The target is the DUF6968 family protein from Massilia.

Target sequence: MTKSPIDNPIAQQHYVLVRPDGSEVAVTAKVGKPYLEEATFWRCPAALDGIDGQYPDICGEGSMQPLGLALRLIRTRLLATIEDGGKLYYPEDRSMAVDAETINVVFAG
Starting binder: MSKIEKLLSFAEKLKEIASEIYREFISDLEENLRSFQKRGLELDEINPKEYAFLFIFILEQVEKKKQQ

Here is the predicted structure of the unmutated complex.
């Protein structure tokens, strides 16, 4: 499985996750630049550090498909984390949890 | 059955037990796989482990939640 390093993400978002047991972890959602492999398929590196780590590069037709799918994977995992009782915050503002609607807007897929 | 057809079959079964959040993403994966079929491409050409990983990963999340 290919996992291209994401040293210079094209987009990223930081959070703090507070789990139901009260533990806290820094979360970074990030995607890398879509790239063409073997003249047929595009790939997009993606990660959700703090929760899942780096995913295998997402494959798709053209550069838009794997990018969109990568964002939707991250969205799915963040929404599931909230549903399981996790609380997400922006690192600079612990006064209000990031809700599902904000996740859907930010990671619109 | 082709590897794409096997993955699509697995996706149908996974949607039966998955929450709406995961069903939406599984549907996105199905659409991506169908676009490959329309082009006549097989997963042997694109390394099927990457697609199988996503479905297995989702299954693991669904099963973990059932243990709670």

Every structure and every verdict on binding here was computed, not measured, so whether any of these designs really binds is unknown.

Problem: Take the starting binder as the reference. What is the predicted effect of R39→H + Y51→I, one substitution on the binder's second helix and one on its third?

Solution: The variant scores far below the reference, which stays as it is. In the reference, binder R39 forms a salt bridge with target E61, and the side chain of Y51 hydrogen-bonds to the backbone of target C59. The model finds no reliable placement for the variant, so new contacts can't be read. One likely factor is that isoleucine has no hydroxyl to replace tyrosine's, but the two substitutions are not separated.

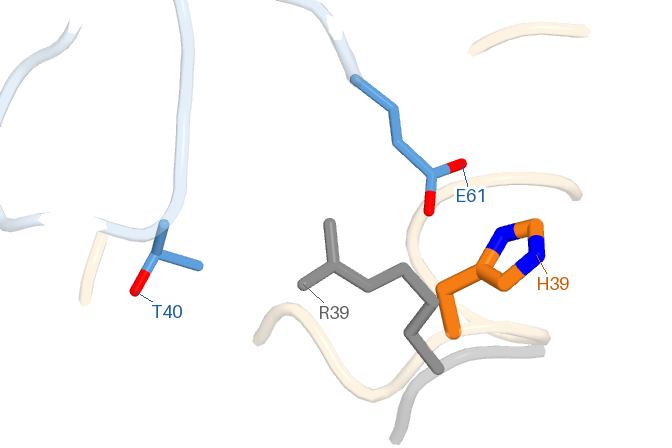
Close-up of R39→H, the variant laid onto the earlier design's pose, with the old side chain in gray, the new one in orange and target residues T40 and E61 in blue. In every panel, a dashed line is a polar contact in that particular model; only those that persist from model to model count as bonds in the text.

Problem: Two positions on the binder's third helix change together: N47→I + E50→D. Does the modelled interface improve?

Solution: It does, and the variant becomes the new reference, carrying I47 and D50. N47 had only a slight contact with target R43, whereas I47 rests against target F41 and C59. D50 keeps the salt bridge to target R43 and gains contact with C59, though it gives up E50's hydrogen bond to the backbone of T2. A hydrophobic side chain probably suits F41 better than a polar one, but the pair can't be credited separately.

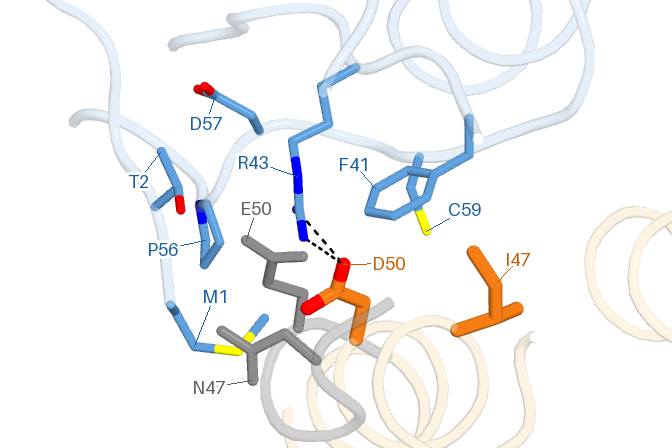
Close-up of N47→I and E50→D with target residues M1, T2, F41, R43, P56, D57 and C59.

Problem: Now D50→V + F57→Y, both on the third helix. Is the predicted effect positive or negative?

Solution: Strongly negative, so I47 and D50 stay in the reference. D50 had been paired with target R43, and F57 had been lying against target D52, Y55 and R77. No trustworthy pose emerges for the variant. Valine has no charge to offer R43, which may contribute, but the share of F57→Y is unknown.

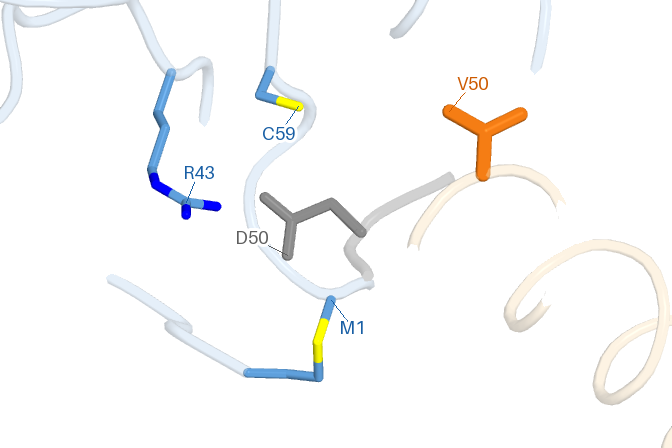
Close-up of D50→V, the variant laid onto the earlier design's pose, with target residues M1, R43 and C59.

Problem: F57→R places a positive charge near target D52. How does this single substitution fare?

Solution: It comes out behind in the prediction, and the reference is unchanged. R57 does form a salt bridge with target D52, but F57's contacts with Y55 and R77 disappear. Elsewhere, binder I46 loses target F41 while F36 gains it. The new charge pair apparently doesn't repay the loss of a broad aromatic side chain, and target R77 is itself positive.

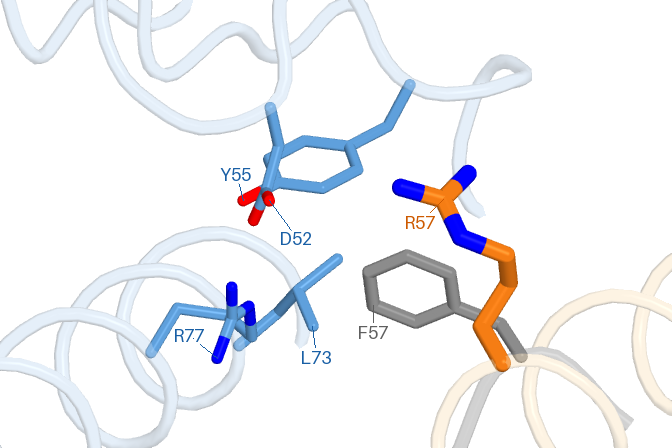
Close-up of F57→R with target residues D52, Y55, L73 and R77.

Problem: D50→T removes the charge that pairs with target R43. Where does the variant land?

Solution: Ahead of the reference, which it replaces; I47 and T50 are now carried forward. The salt bridge is gone, but the side chain of T50 hydrogen-bonds to the backbone of target C59 and also touches I58. Binder I46 gains C59, and L54 gains L73, while some second-helix contacts drop away, including that of L29 with L69. Threonine's mix of a hydroxyl and a methyl group plausibly suits this spot, where backbone and hydrophobic surface lie side by side.

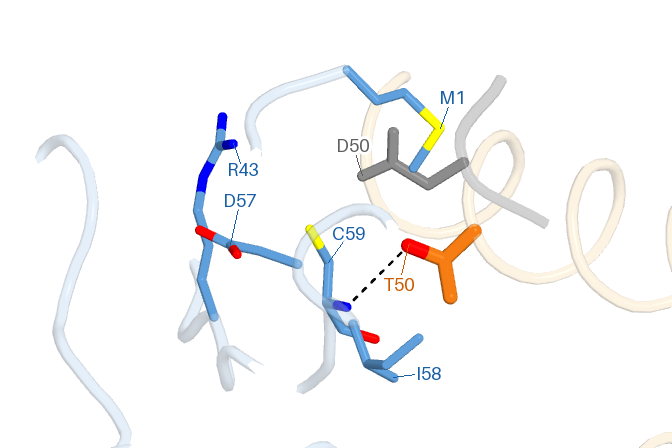
Close-up of D50→T with target residues M1, R43, D57, I58 and C59.

Problem: F25→L + T50→D combines a second-helix substitution with a return to aspartate at position 50. What does the prediction say?

Solution: The variant scores far below the reference, which keeps F25 and T50. L25 touches the same target residues as F25 did: R72, L73 and T76. D50 regains its salt bridge with target R43 but loses I58 and the hydrogen bond to C59. Going back to aspartate undoes a change already predicted to help; whether F25→L adds to the drop is not isolated, and its listed contacts don't settle it.

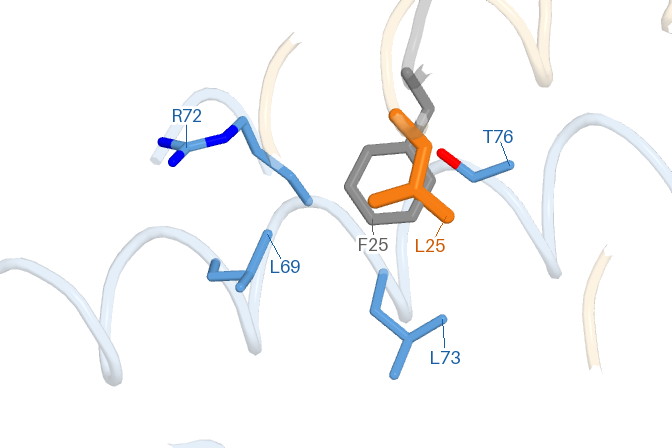
Close-up of F25→L with target residues L69, R72, L73 and T76.

Problem: F57→R returns, this time with T50 in the reference. Does the new background rescue it?

Solution: No, the modelled interface deteriorates badly, and F57 stays. In this reference F57 touches target D52, Y55, L73 and R77. The arginine variant gets no dependable pose, so its contacts can't be compared. As before, a likely factor is the swap of a hydrophobic ring for a charge beside the positive R77.

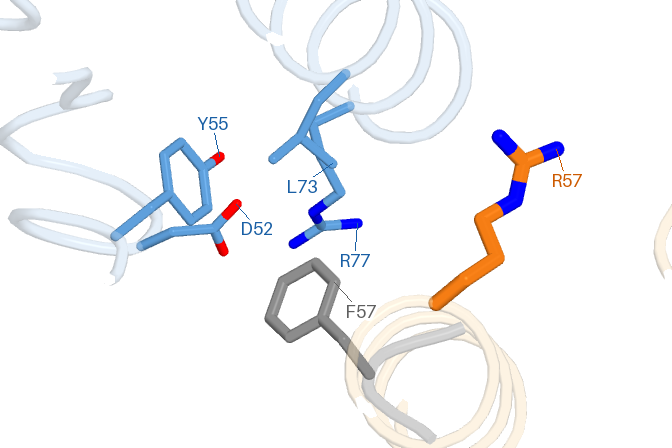
Close-up of F57→R, the variant laid onto the earlier design's pose, with target residues D52, Y55, L73 and R77.

Problem: R39→E + Y51→R reverses one charge and introduces another. What follows?

Solution: A steep predicted loss, leaving the reference as it was. R39 had been bridging to target E61, and Y51 had been resting on target L69. The model can't place the variant with confidence. Glutamate at 39 would put a negative charge near the negative E61, a plausible source of trouble, though Y51→R may matter as much.

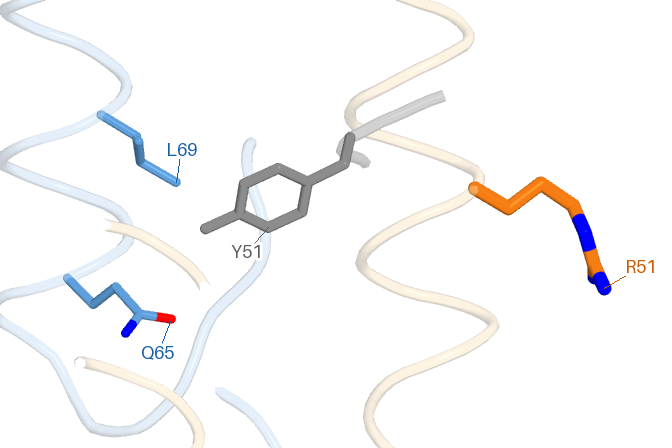
Close-up of Y51→R, the variant laid onto the earlier design's pose, with target residues Q65 and L69.

Problem: F57→L keeps the position hydrophobic but removes the ring. Is that enough?

Solution: Not according to the prediction, where the variant comes out behind and F57 is retained. L57 holds on to target Y55 but loses D52, L73 and R77. On the second helix, binder F25 and L29 gain L69, yet I46 loses C59 and I47 loses G60. Leucine probably covers too little surface here.

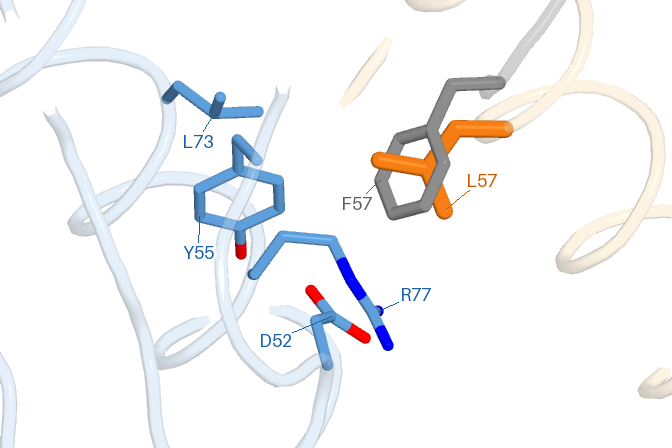
Close-up of F57→L with target residues D52, Y55, L73 and R77.

Problem: F57→V goes smaller still. How large is the effect?

Solution: Large and negative, so the reference stands. V57 makes only faint contact with target L73 and R77, and its contacts with D52 and Y55 are gone. Neighboring F53 picks up Y55 and I58, which evidently doesn't compensate. The simplest inference is again size: valine is too short to fill the phenylalanine's place.

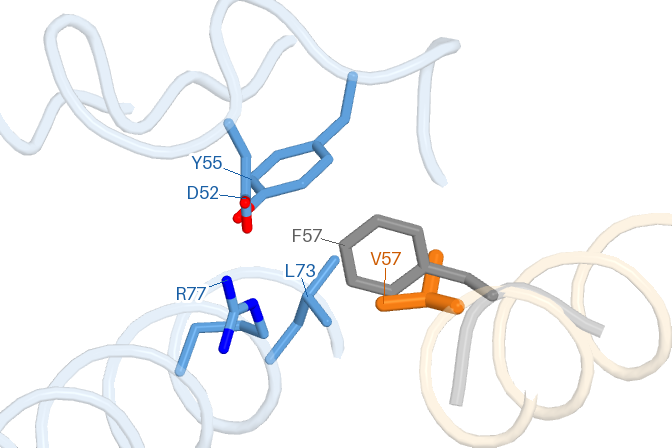
Close-up of F57→V with target residues D52, Y55, L73 and R77.

Problem: Y22→W + F57→K changes an aromatic residue on each of two helices. Does the variant score above or below?

Solution: Far below, and neither substitution is kept. Y22 had touched target T76 and A80 and hydrogen-bonded to R77, which F57 also contacts. The variant has no pose worth trusting. Lysine would bring a positive charge close to the positive R77, a possible cause, but the effect of Y22→W can't be told apart from it.

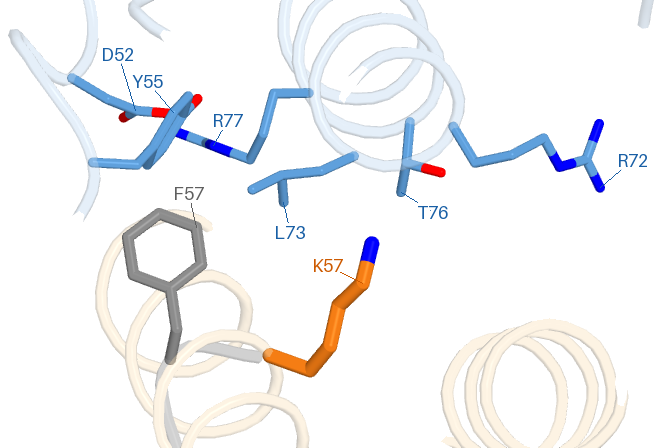
Close-up of F57→K, the variant laid onto the earlier design's pose, with target residues D52, Y55, R72, L73, T76 and R77.

Problem: Y22→F + I47→Y removes a hydroxyl from one helix and adds one to another. What is the net result?

Solution: The modelled interface is much worse, so Y22 and I47 remain. F22 still lies against target T76 and A80 but loses the hydrogen bond to R77, as expected without a hydroxyl. Y47 trades target F41 and G60 for C59, and T50 loses I58. Which substitution costs more is unresolved.

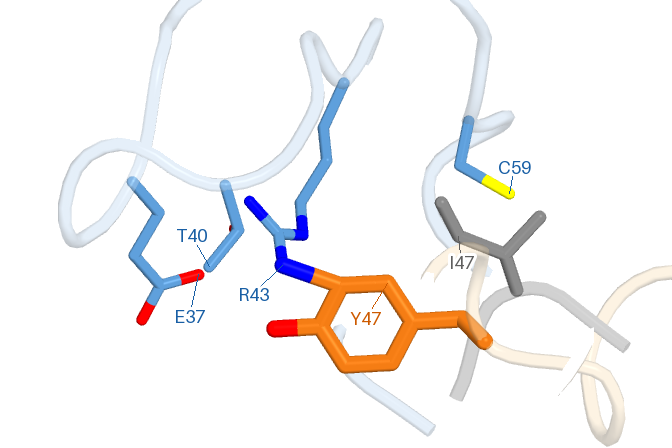
Close-up of I47→Y, the old binder laid onto the new pose, with target residues E37, T40, R43 and C59.

Problem: D28→N + R39→W removes two charges from the second helix. Can the interface do without them?

Solution: The prediction says no, by a wide margin, and the reference holds. D28 had been paired with target R72, and R39 with target E61. The variant's placement is too uncertain to read. Neither asparagine nor tryptophan carries a charge to restore these salt bridges, which probably contributes, in proportions unknown.

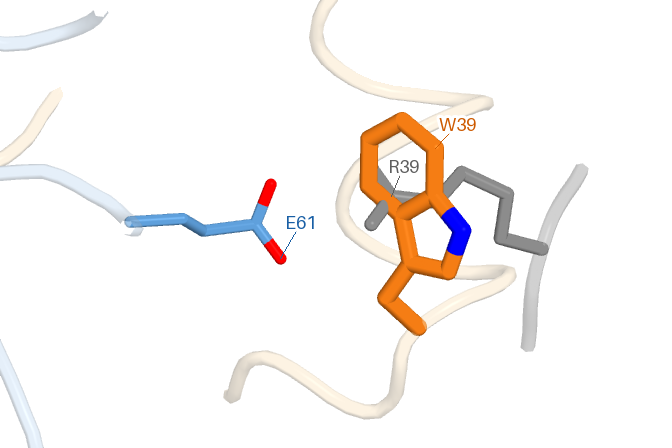
Close-up of R39→W, the variant laid onto the earlier design's pose, with target residue E61.

Problem: F57→L + Q61→E pairs a substitution already seen with a new negative charge one helical turn along. Does the charge help?

Solution: Not enough: the variant still scores below the reference. L57 again keeps only target Y55. E61 of the binder swaps Q61's hydrogen bond to target R77 for a salt bridge, but it also sits near the negative D84. That repulsion may offset the gain, although Q61→E is never tried alone.

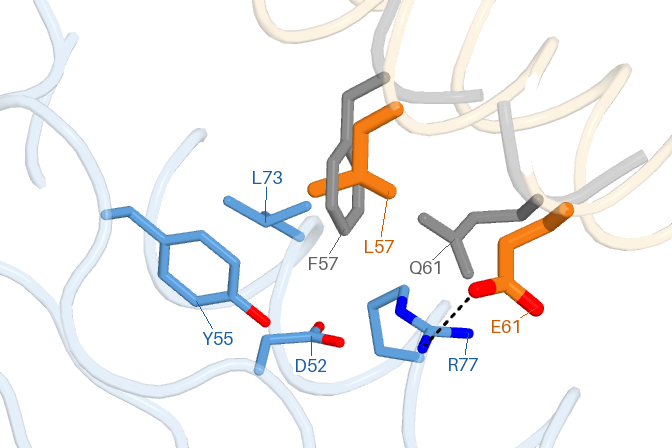
Close-up of F57→L and Q61→E with target residues D52, Y55, L73 and R77.

Problem: I21→S + T50→S places a small polar residue at two contact positions. Which way does the prediction go?

Solution: Downward, so I21 and T50 stay. S21 keeps target L79 but loses T76 and E83. S50 keeps C59 but loses I58 and the hydrogen bond to the C59 backbone. Serine offers less hydrophobic surface than either original residue, a reasonable explanation for the pair but not for either one alone.

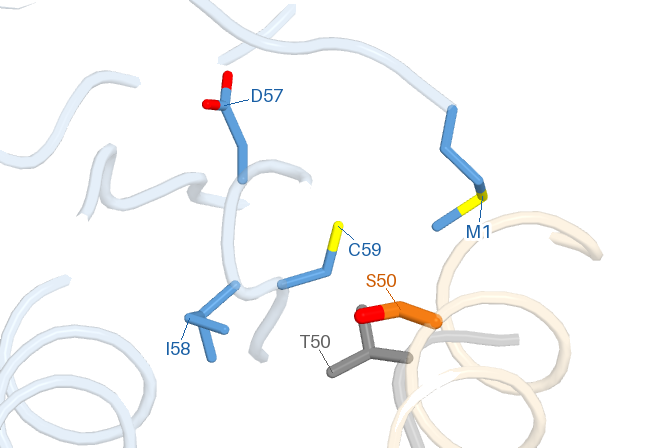
Close-up of T50→S with target residues M1, D57, I58 and C59.

Problem: L54→V trims a single side chain on the third helix. Does so small a substitution register?

Solution: It does, with a plainly negative predicted effect; L54 is kept. The leucine had touched target L73, while V54 holds no lasting contact with the target. Valine's shorter side chain probably fails to reach.

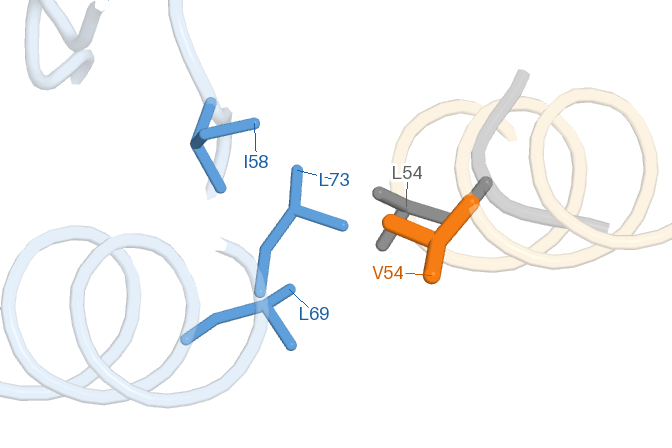
Close-up of L54→V with target residues I58, L69 and L73.

Problem: S19→N + I21→L alters the loop before the second helix and a residue near that helix's start. Is it tolerated?

Solution: No, it falls far behind in the prediction, and the reference is unchanged. S19 had only grazed target E83, while I21 had touched T76, L79 and E83. With no firm pose for the variant, the contacts don't explain the drop or show which substitution matters.

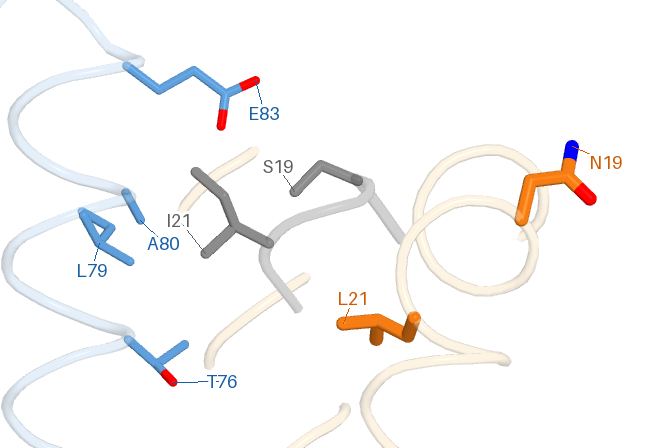
Close-up of S19→N and I21→L, the variant laid onto the earlier design's pose, with target residues T76, L79, A80 and E83.

The overall best is therefore the reference carrying N47→I and E50→T, which scores far above the starting binder in the prediction.

Best design: MSKIEKLLSFAEKLKEIASEIYREFISDLEENLRSFQKRGLELDEIIPKTYAFLFIFILEQVEKKKQQ

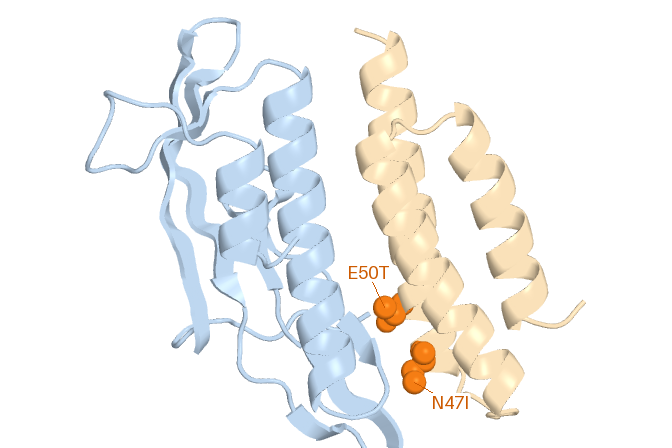
The whole final complex, with the target in pale blue, the binder in pale orange and the side chains that differ from the start as orange spheres.

What does this target want from a binder? The predictions favor a large hydrophobic ring at position 57, against target D52, Y55, L73 and R77: leucine, valine and arginine each fall behind on their own, while tyrosine and lysine were tried only alongside other substitutions. Position 50 favors threonine, which beats aspartate directly; serine and valine also fared poorly there, but in pairs. Position 54 favors leucine over the shorter valine. Isoleucine at 47 suits the surface around F41 and G60, though it was never tested alone.

The second helix seems to want I21 near L79, Y22 near R77, and the charges of D28 and R39 facing R72 and E61. Support for these is weaker, because every substitution there came with another. The same doubt covers Y51. The predictions advise against shrinking hydrophobic contacts, placing positive charge beside R77, or expecting one new salt bridge to repay lost packing.